Substitutions in a minibinder against a DUF4031 domain-containing protein

The target is a DUF4031 domain-containing protein.

Target sequence: MAVYVDNVQHRFGRMIMCHLWADSQDELFAMVDRIGVASKWFQHPPKASWEHFDIGLSKKALAIAAGAVETDRFGPLEHVARRAGDQAKCDQIARLRAARGRTPGALVGSG

Starting minibinder sequence: SIDDPSDEEVMAGWQADMAEQFKKSPKLRAIGEKVMAKYQAAKKAGDKKFSVAWAYRVFNELVFMQMTEDELQ

Predicted structure:
Amino acid sequence: MAVYVDNVQHRFGRMIMCHLWADSQDELFAMVDRIGVASKWFQHPPKASWEHFDIGLSKKALAIAAGAVETDRFGPLEHVARRAGDQAKCDQIARLRAARGRTPGALVGSG
Amino acid sequence: SIDDPSDEEVMAGWQADMAEQFKKSPKLRAIGEKVMAKYQAAKKAGDKKFSVAWAYRVFNELVFMQMTEDELQ
């Protein structure tokens, strides 16, 4: 039971978009219905590599308000790796996140 | 919707992104070329479900995944 968004910002026309995914399709489709994203935009294999939606920043805010969990840019790859049983990749992601937890971000100051 | 980008705007943005991906990695450029080829083939075959907007989203997704994997290596 969880729905997720990441902190990715990629351009699509005038919109800035992130990824939206969930532990199950039922949770994912319930969320997009709630935030007003048309289900026809569902990205899934074989054209896309995984099950997700691309959503704009306003829809991201609605998803978070509706209980979506914010993740970092590795959230999508972690999801795919877990579903594929790719433990080595899951371990790589965990190690990277642990290292980032010991190195505070300095996004406010110049780096 | 009224605010959706036109096919021309999507194509122009996609081509600019492909030029930028060329600077980053031959793998990323190859991804873009493959997706563009699939879009062109679908257009020629009359497959309206694989629109330019859809193809560009697929391109962005595949590039994102490849860049994320590369960051782990």

All structures and outcomes here are computed predictions, and experiments might show something different.

Step 1. The starting design is our first template, the best design so far, on which a step is built. How does M65A, in the binder's third helix, alter the interaction?

Result: The predicted interaction is greatly diminished. Binder M65 rests against the target's W50, P76 and L77, whereas the alanine variant cannot be placed reliably on the target. A methyl group is probably too small to cover this hydrophobic patch. We keep M65.

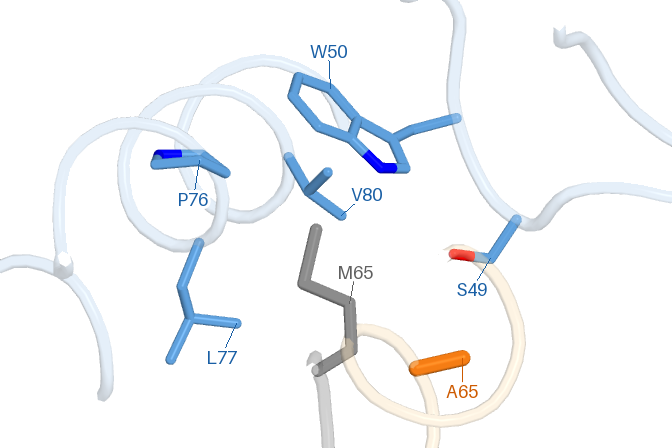
M65A laid onto the template's pose, with the old side chain in gray, the new one in orange and target residues, including W50, P76 and L77, in blue. Dashes in these pictures mark polar contacts in a single prediction; only those that persist from model to model count as bonds in the text.

Step 2. Does R57K/F64Y, both in the third helix, lose or gain affinity relative to the template?

Result: Neither gain nor loss is predicted. Like the arginine, K57 touches target F12 and W41, and it adds contact with Q43 and a salt bridge to D54. Y64 keeps the ring against target V8, H19, R73 and P76 and hydrogen-bonds to the R73 backbone. Losses elsewhere, such as binder W54 leaving target W41, may offset these additions. Neither substitution is retained.

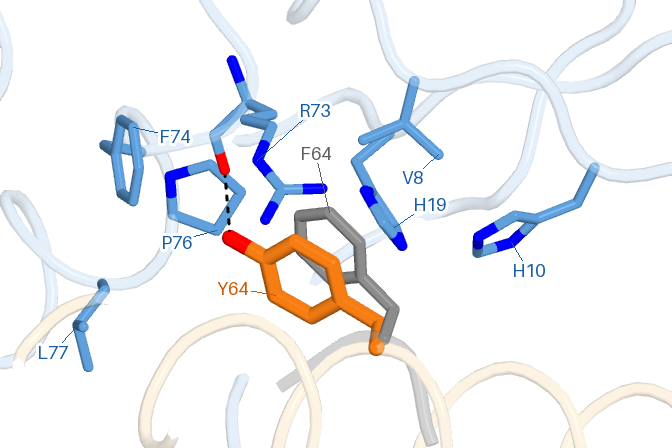
F64Y among target residues including V8, H19, R73 and P76.

Step 3. Is P5M/E61D, which changes the N-terminal loop and the third helix, an upgrade or a downgrade for binding?

Result: A predicted upgrade. M5 touches target F12 and G13 as proline does, and nearby binder I2 picks up target M15. D61 preserves the glutamate's hydrogen bonds to target S49 and W50 and its contact with H52, though it no longer packs against W50. The shorter acid may fit this polar site more neatly, but we cannot assign the gain to either substitution alone. Both enter the template.

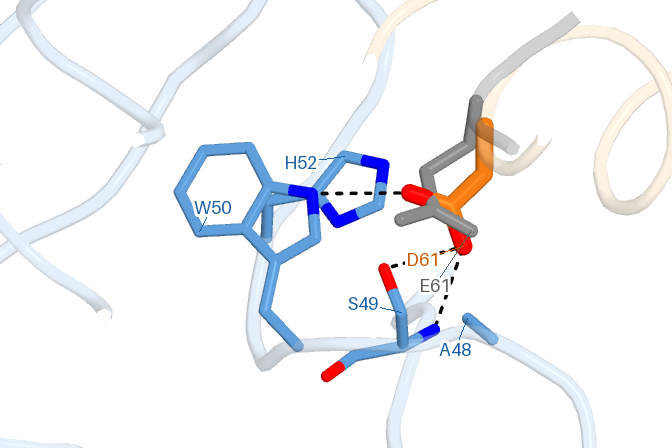
E61D beside target A48, S49, W50 and H52.

Step 4. How would you describe the impact on binding of Y56F, in the third helix?

Result: Negative, according to the prediction. Both rings lie against target F12, so the contacts at this position do not explain the cost of removing the hydroxyl. Elsewhere, some polar contacts appear, while binder M5 and E69 lose touch with target G13 and L77, respectively. Y56 stays.

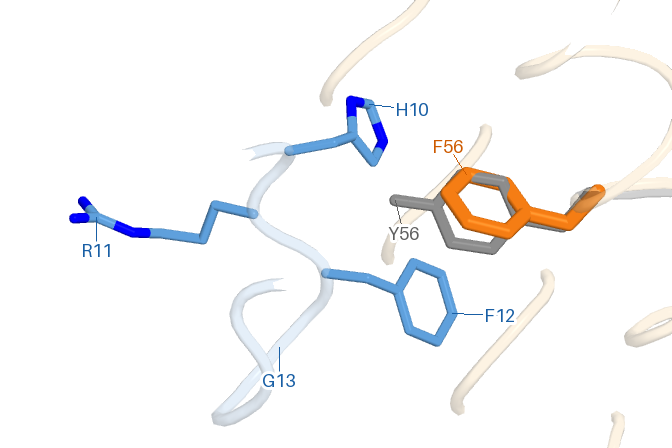
Y56F beside target H10, R11, F12 and G13.

Step 5. What does W54T/D61V, both in the third helix, do to the interaction?

Result: The modelled interaction is sharply diminished, and no dependable bound arrangement emerges. In the template, W54 leans on target Q43, and D61 hydrogen-bonds to target S49 and W50. Threonine offers much less surface than tryptophan, and a valine side chain cannot form hydrogen bonds. Either loss could be responsible, and the template is unchanged.

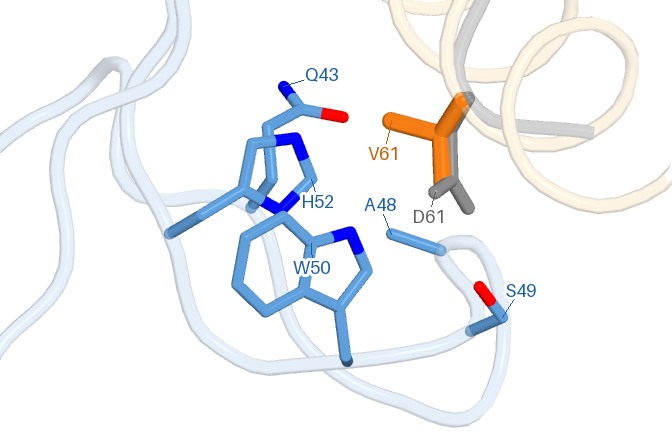
D61V laid onto the template's pose, near target Q43, S49, W50 and H52.

Step 6. Can you tell whether R57V loses or gains affinity?

Result: It loses predicted affinity. In this template, R57 extends from the third helix to target F12, W41 and Q43. Valine still meets F12 and Q43 but misses W41, which suggests that reach matters here. Its branching close to the backbone also tends to suit helices poorly. We keep R57.

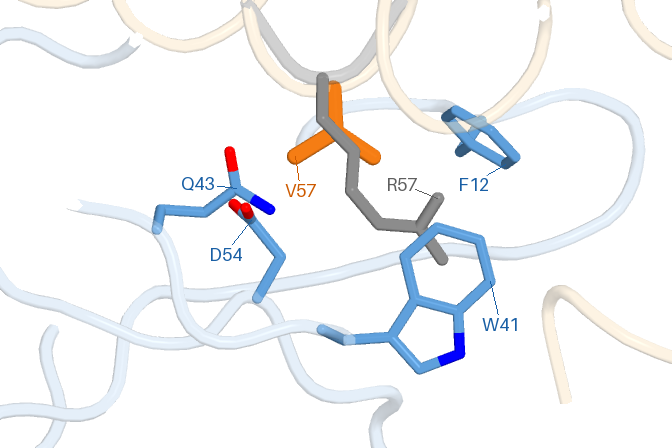
R57V with target F12, W41, Q43 and D54.

Step 7. For binding to the target, is R57T/D61M an upgrade or a downgrade?

Result: A large predicted downgrade, with no trustworthy placement on the target. Threonine shortens the side chain that spans target F12, W41 and Q43, while methionine removes the carboxylate that bonds to target S49 and W50. As in step 5, the polar group at binder position 61 is gone, but paired substitutions cannot establish it as the cause. Neither is carried forward.

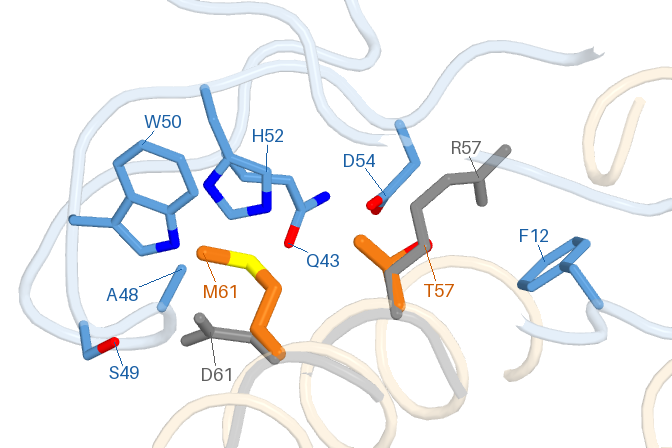
R57T/D61M laid onto the template's pose, near target F12, Q43, S49, W50 and D54.

Step 8. What impact on binding would you expect from M65W?

Result: Strongly positive, by the prediction. W65 keeps the methionine's contacts with target W50, P76 and L77, extends to V80 and forms a hydrogen bond to S49. The broad indole probably fills the hydrophobic patch more completely while offering its NH to a polar neighbor, a reading that also fits the alanine result. Farther back along the helix, binder W54 shifts from target Q43 to K47, and binder R57 gains a salt bridge to target D54. W65 joins the template.

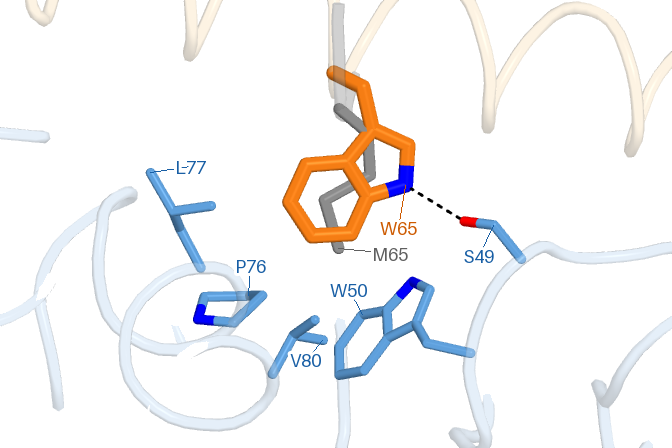
M65W with target S49, W50, P76, L77 and V80.

Step 9. How does R57L alter the interaction between binder and target?

Result: The predicted interaction is enhanced. Here R57 touches target F12 and pairs with D54, but it also puts a positive charge close to target K47. Leucine gives up the salt bridge, removes that repulsion and nestles against target F12, W41, Q43 and D54. A neutral side chain that reaches both aromatic rings, as valine does not, seems to suit this spot. Binder D3 and A53 also gain contacts with target W41, and binder V10 with target F12. The template now carries L57.

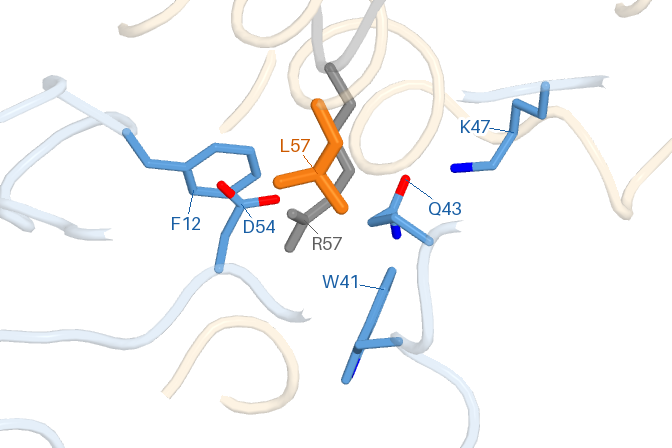
R57L with target F12, W41, Q43, K47 and D54.

Step 10. Does K38E, in the second helix, gain or lose affinity?

Result: Neither, as computed. K38 has no consistent contact with the target, and glutamate only grazes target K47. The charges are complementary, but such a marginal encounter probably contributes little. K38 remains.

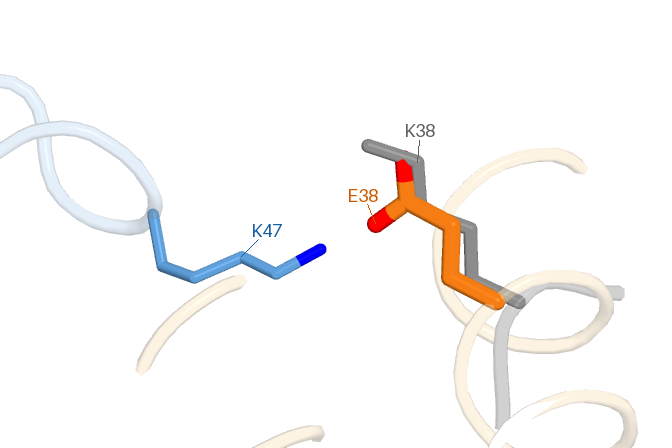
K38E and target K47.

Step 11. Would you call V58W, in the third helix, an upgrade or a downgrade?

Result: Neither; predicted binding moves sideways. Valine just brushes target K47, whereas tryptophan lies against it and hydrogen-bonds to its backbone. Meanwhile binder W54, one helical turn away, loses target W41 and Q43, so the added bulk appears to trade one set of contacts for another. We keep V58.

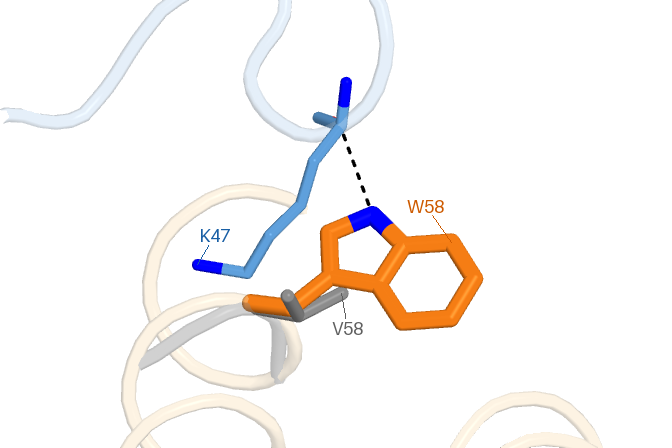
V58W and target K47.

Step 12. How would you describe the effect of Y56D on binding?

Result: Strongly negative, in the prediction. In the current template, Y56 both rests on target F12 and hydrogen-bonds to the backbone of target R11 and G13. Aspartate still touches F12 but makes neither bond, probably because it is too short. Binder W54 and L72 also lose target W41 and L77, respectively. The template keeps Y56.

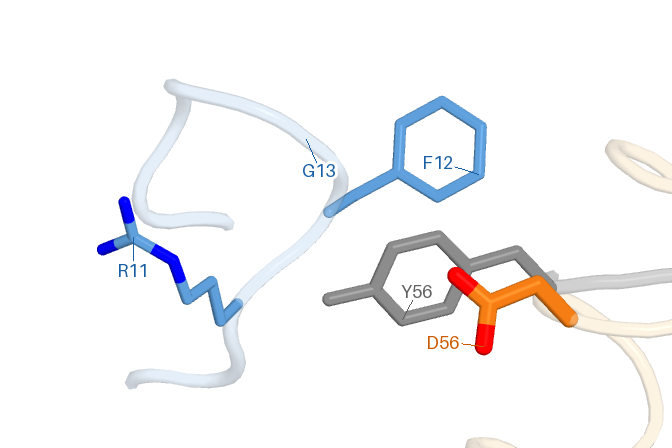
Y56D beside target R11, F12 and G13.

Step 13. How does F22A/K38E, in the first and second helices, change the interaction?

Result: It leaves the modelled interaction essentially unaltered. Neither position holds a lasting contact with the target before or after, which probably explains why removing a ring and reversing a charge matter so little. Neither substitution is adopted.

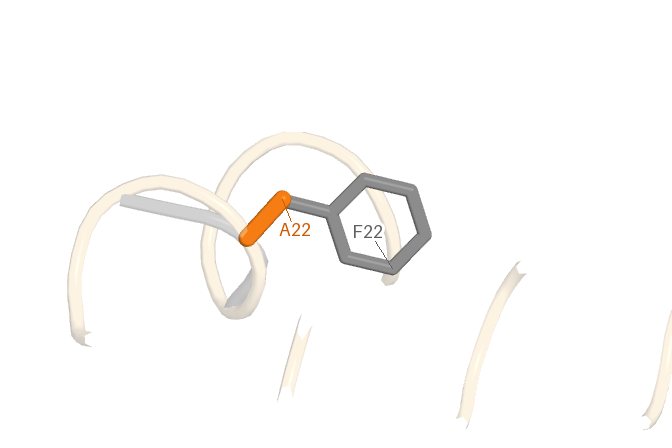
F22A, with no target residue near enough to be drawn.

Step 14. Does Y56W lose or gain affinity relative to the template?

Result: Predicted affinity is about the same. Tryptophan keeps the hydrogen bond to the target's R11 backbone, loses the one to G13 and spreads over R11, F12 and G13. In the binder's loop, M5 gains contacts while I2 and D3 lose some. Together with the phenylalanine and aspartate results, this suggests that position 56 benefits from an aromatic ring bearing a hydrogen-bond donor. Y56 stays.

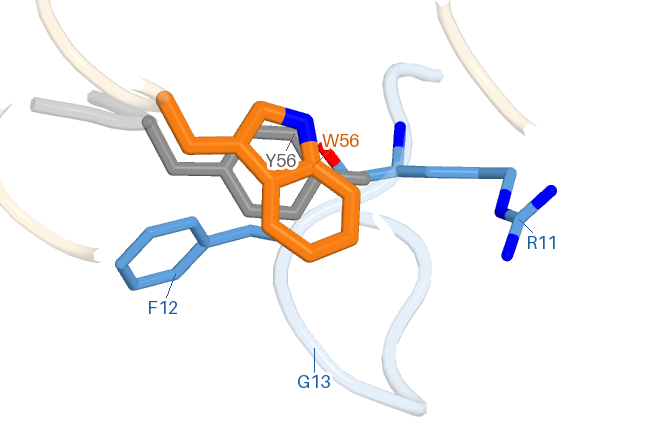
Y56W beside target R11, F12 and G13.

Step 15. Is D61Y an upgrade or a downgrade for binding?

Result: A predicted downgrade. D61 hydrogen-bonds to the target's S49 backbone and to W50. Tyrosine still bonds to S49 and lies against A48, S49 and W50, but the hydrogen bond to W50 disappears, as does the one from binder W65 to target S49. The extra packing apparently does not repay the disturbance to this polar network. We keep D61.

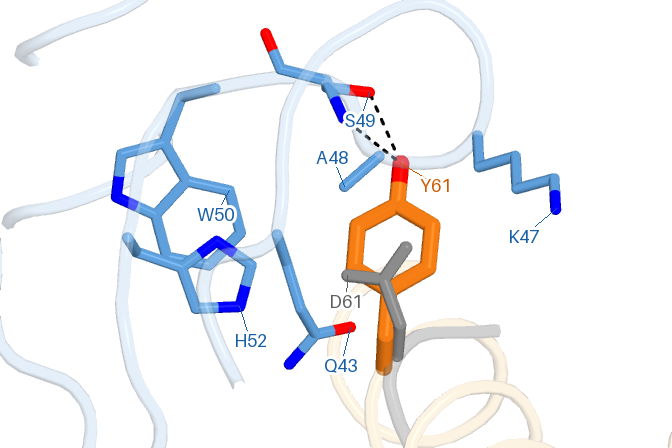
D61Y among target residues including A48, S49, W50 and H52.

Step 16. What impact does D61M have on binding when made alone?

Result: Strongly negative, as modelled, and the variant has no reliable position on the target. Methionine cannot reproduce the aspartate's hydrogen bonds to target S49 and W50. Since tyrosine retains some hydrogen bonding and suffers less, polar contact is probably what this site requires. Its loss may also account for much of the outcome in steps 5 and 7. D61 remains.

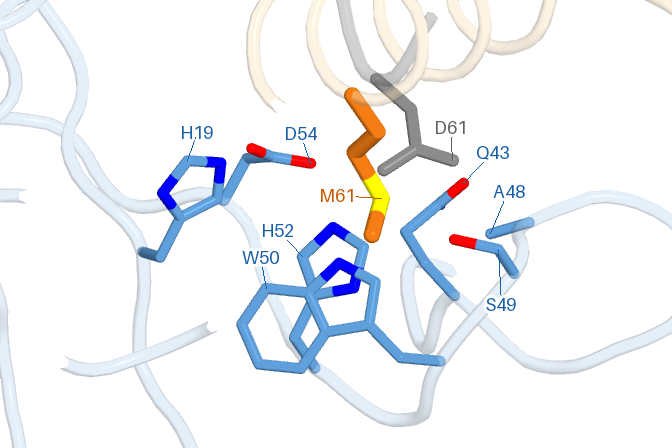
D61M laid onto the template's pose, near target A48, S49, W50 and H52.

The best design overall is the template from step 9. It carries P5M/R57L/E61D/M65W, has a confidently modelled interface and is predicted to bind far better than the starting design.

Final sequence: SIDDMSDEEVMAGWQADMAEQFKKSPKLRAIGEKVMAKYQAAKKAGDKKFSVAWAYLVFNDLVFWQMTEDELQ

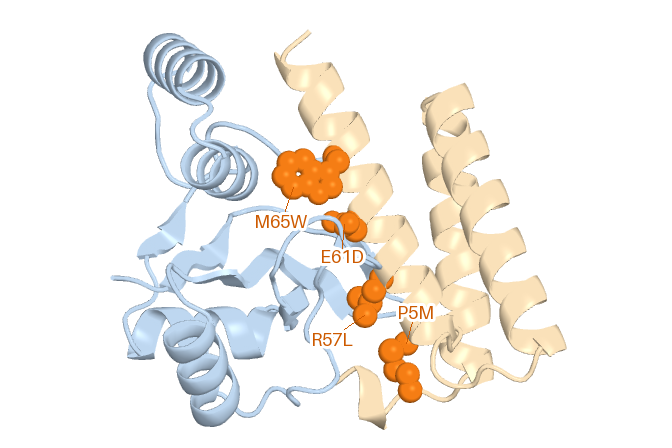
The whole final complex, with the target in pale blue, the binder in pale orange and the side chains of P5M/R57L/E61D/M65W as orange spheres.

What, then, does this target want from a binder? The predictions favor an interface carried mainly by the third helix. At binder position 65 they favor a large hydrophobic side chain, with tryptophan the best of those tried, covering target W50, P76, L77 and V80 and bonding to S49. At position 61 they favor an acid that hydrogen-bonds to target S49 and W50. At position 57 they prefer leucine against target F12 and W41, and at position 56 a tyrosine or tryptophan that rests on target F12 and bonds to the adjoining backbone.

Binder F64, T68, E71 and L72 extend the modelled interface around target R73, F74, P76 and L77, while binder I2, D3 and M5 gather around target F12 and W41, although none of these is tested alone. The predictions argue against a tiny side chain at 65, a nonpolar or bulky one at 61, a short, beta-branched one at 57, and losing either the ring or its donor at 56. They offer little reward for extra bulk at 58 or for the substitutions tried at the outlying positions 22 and 38.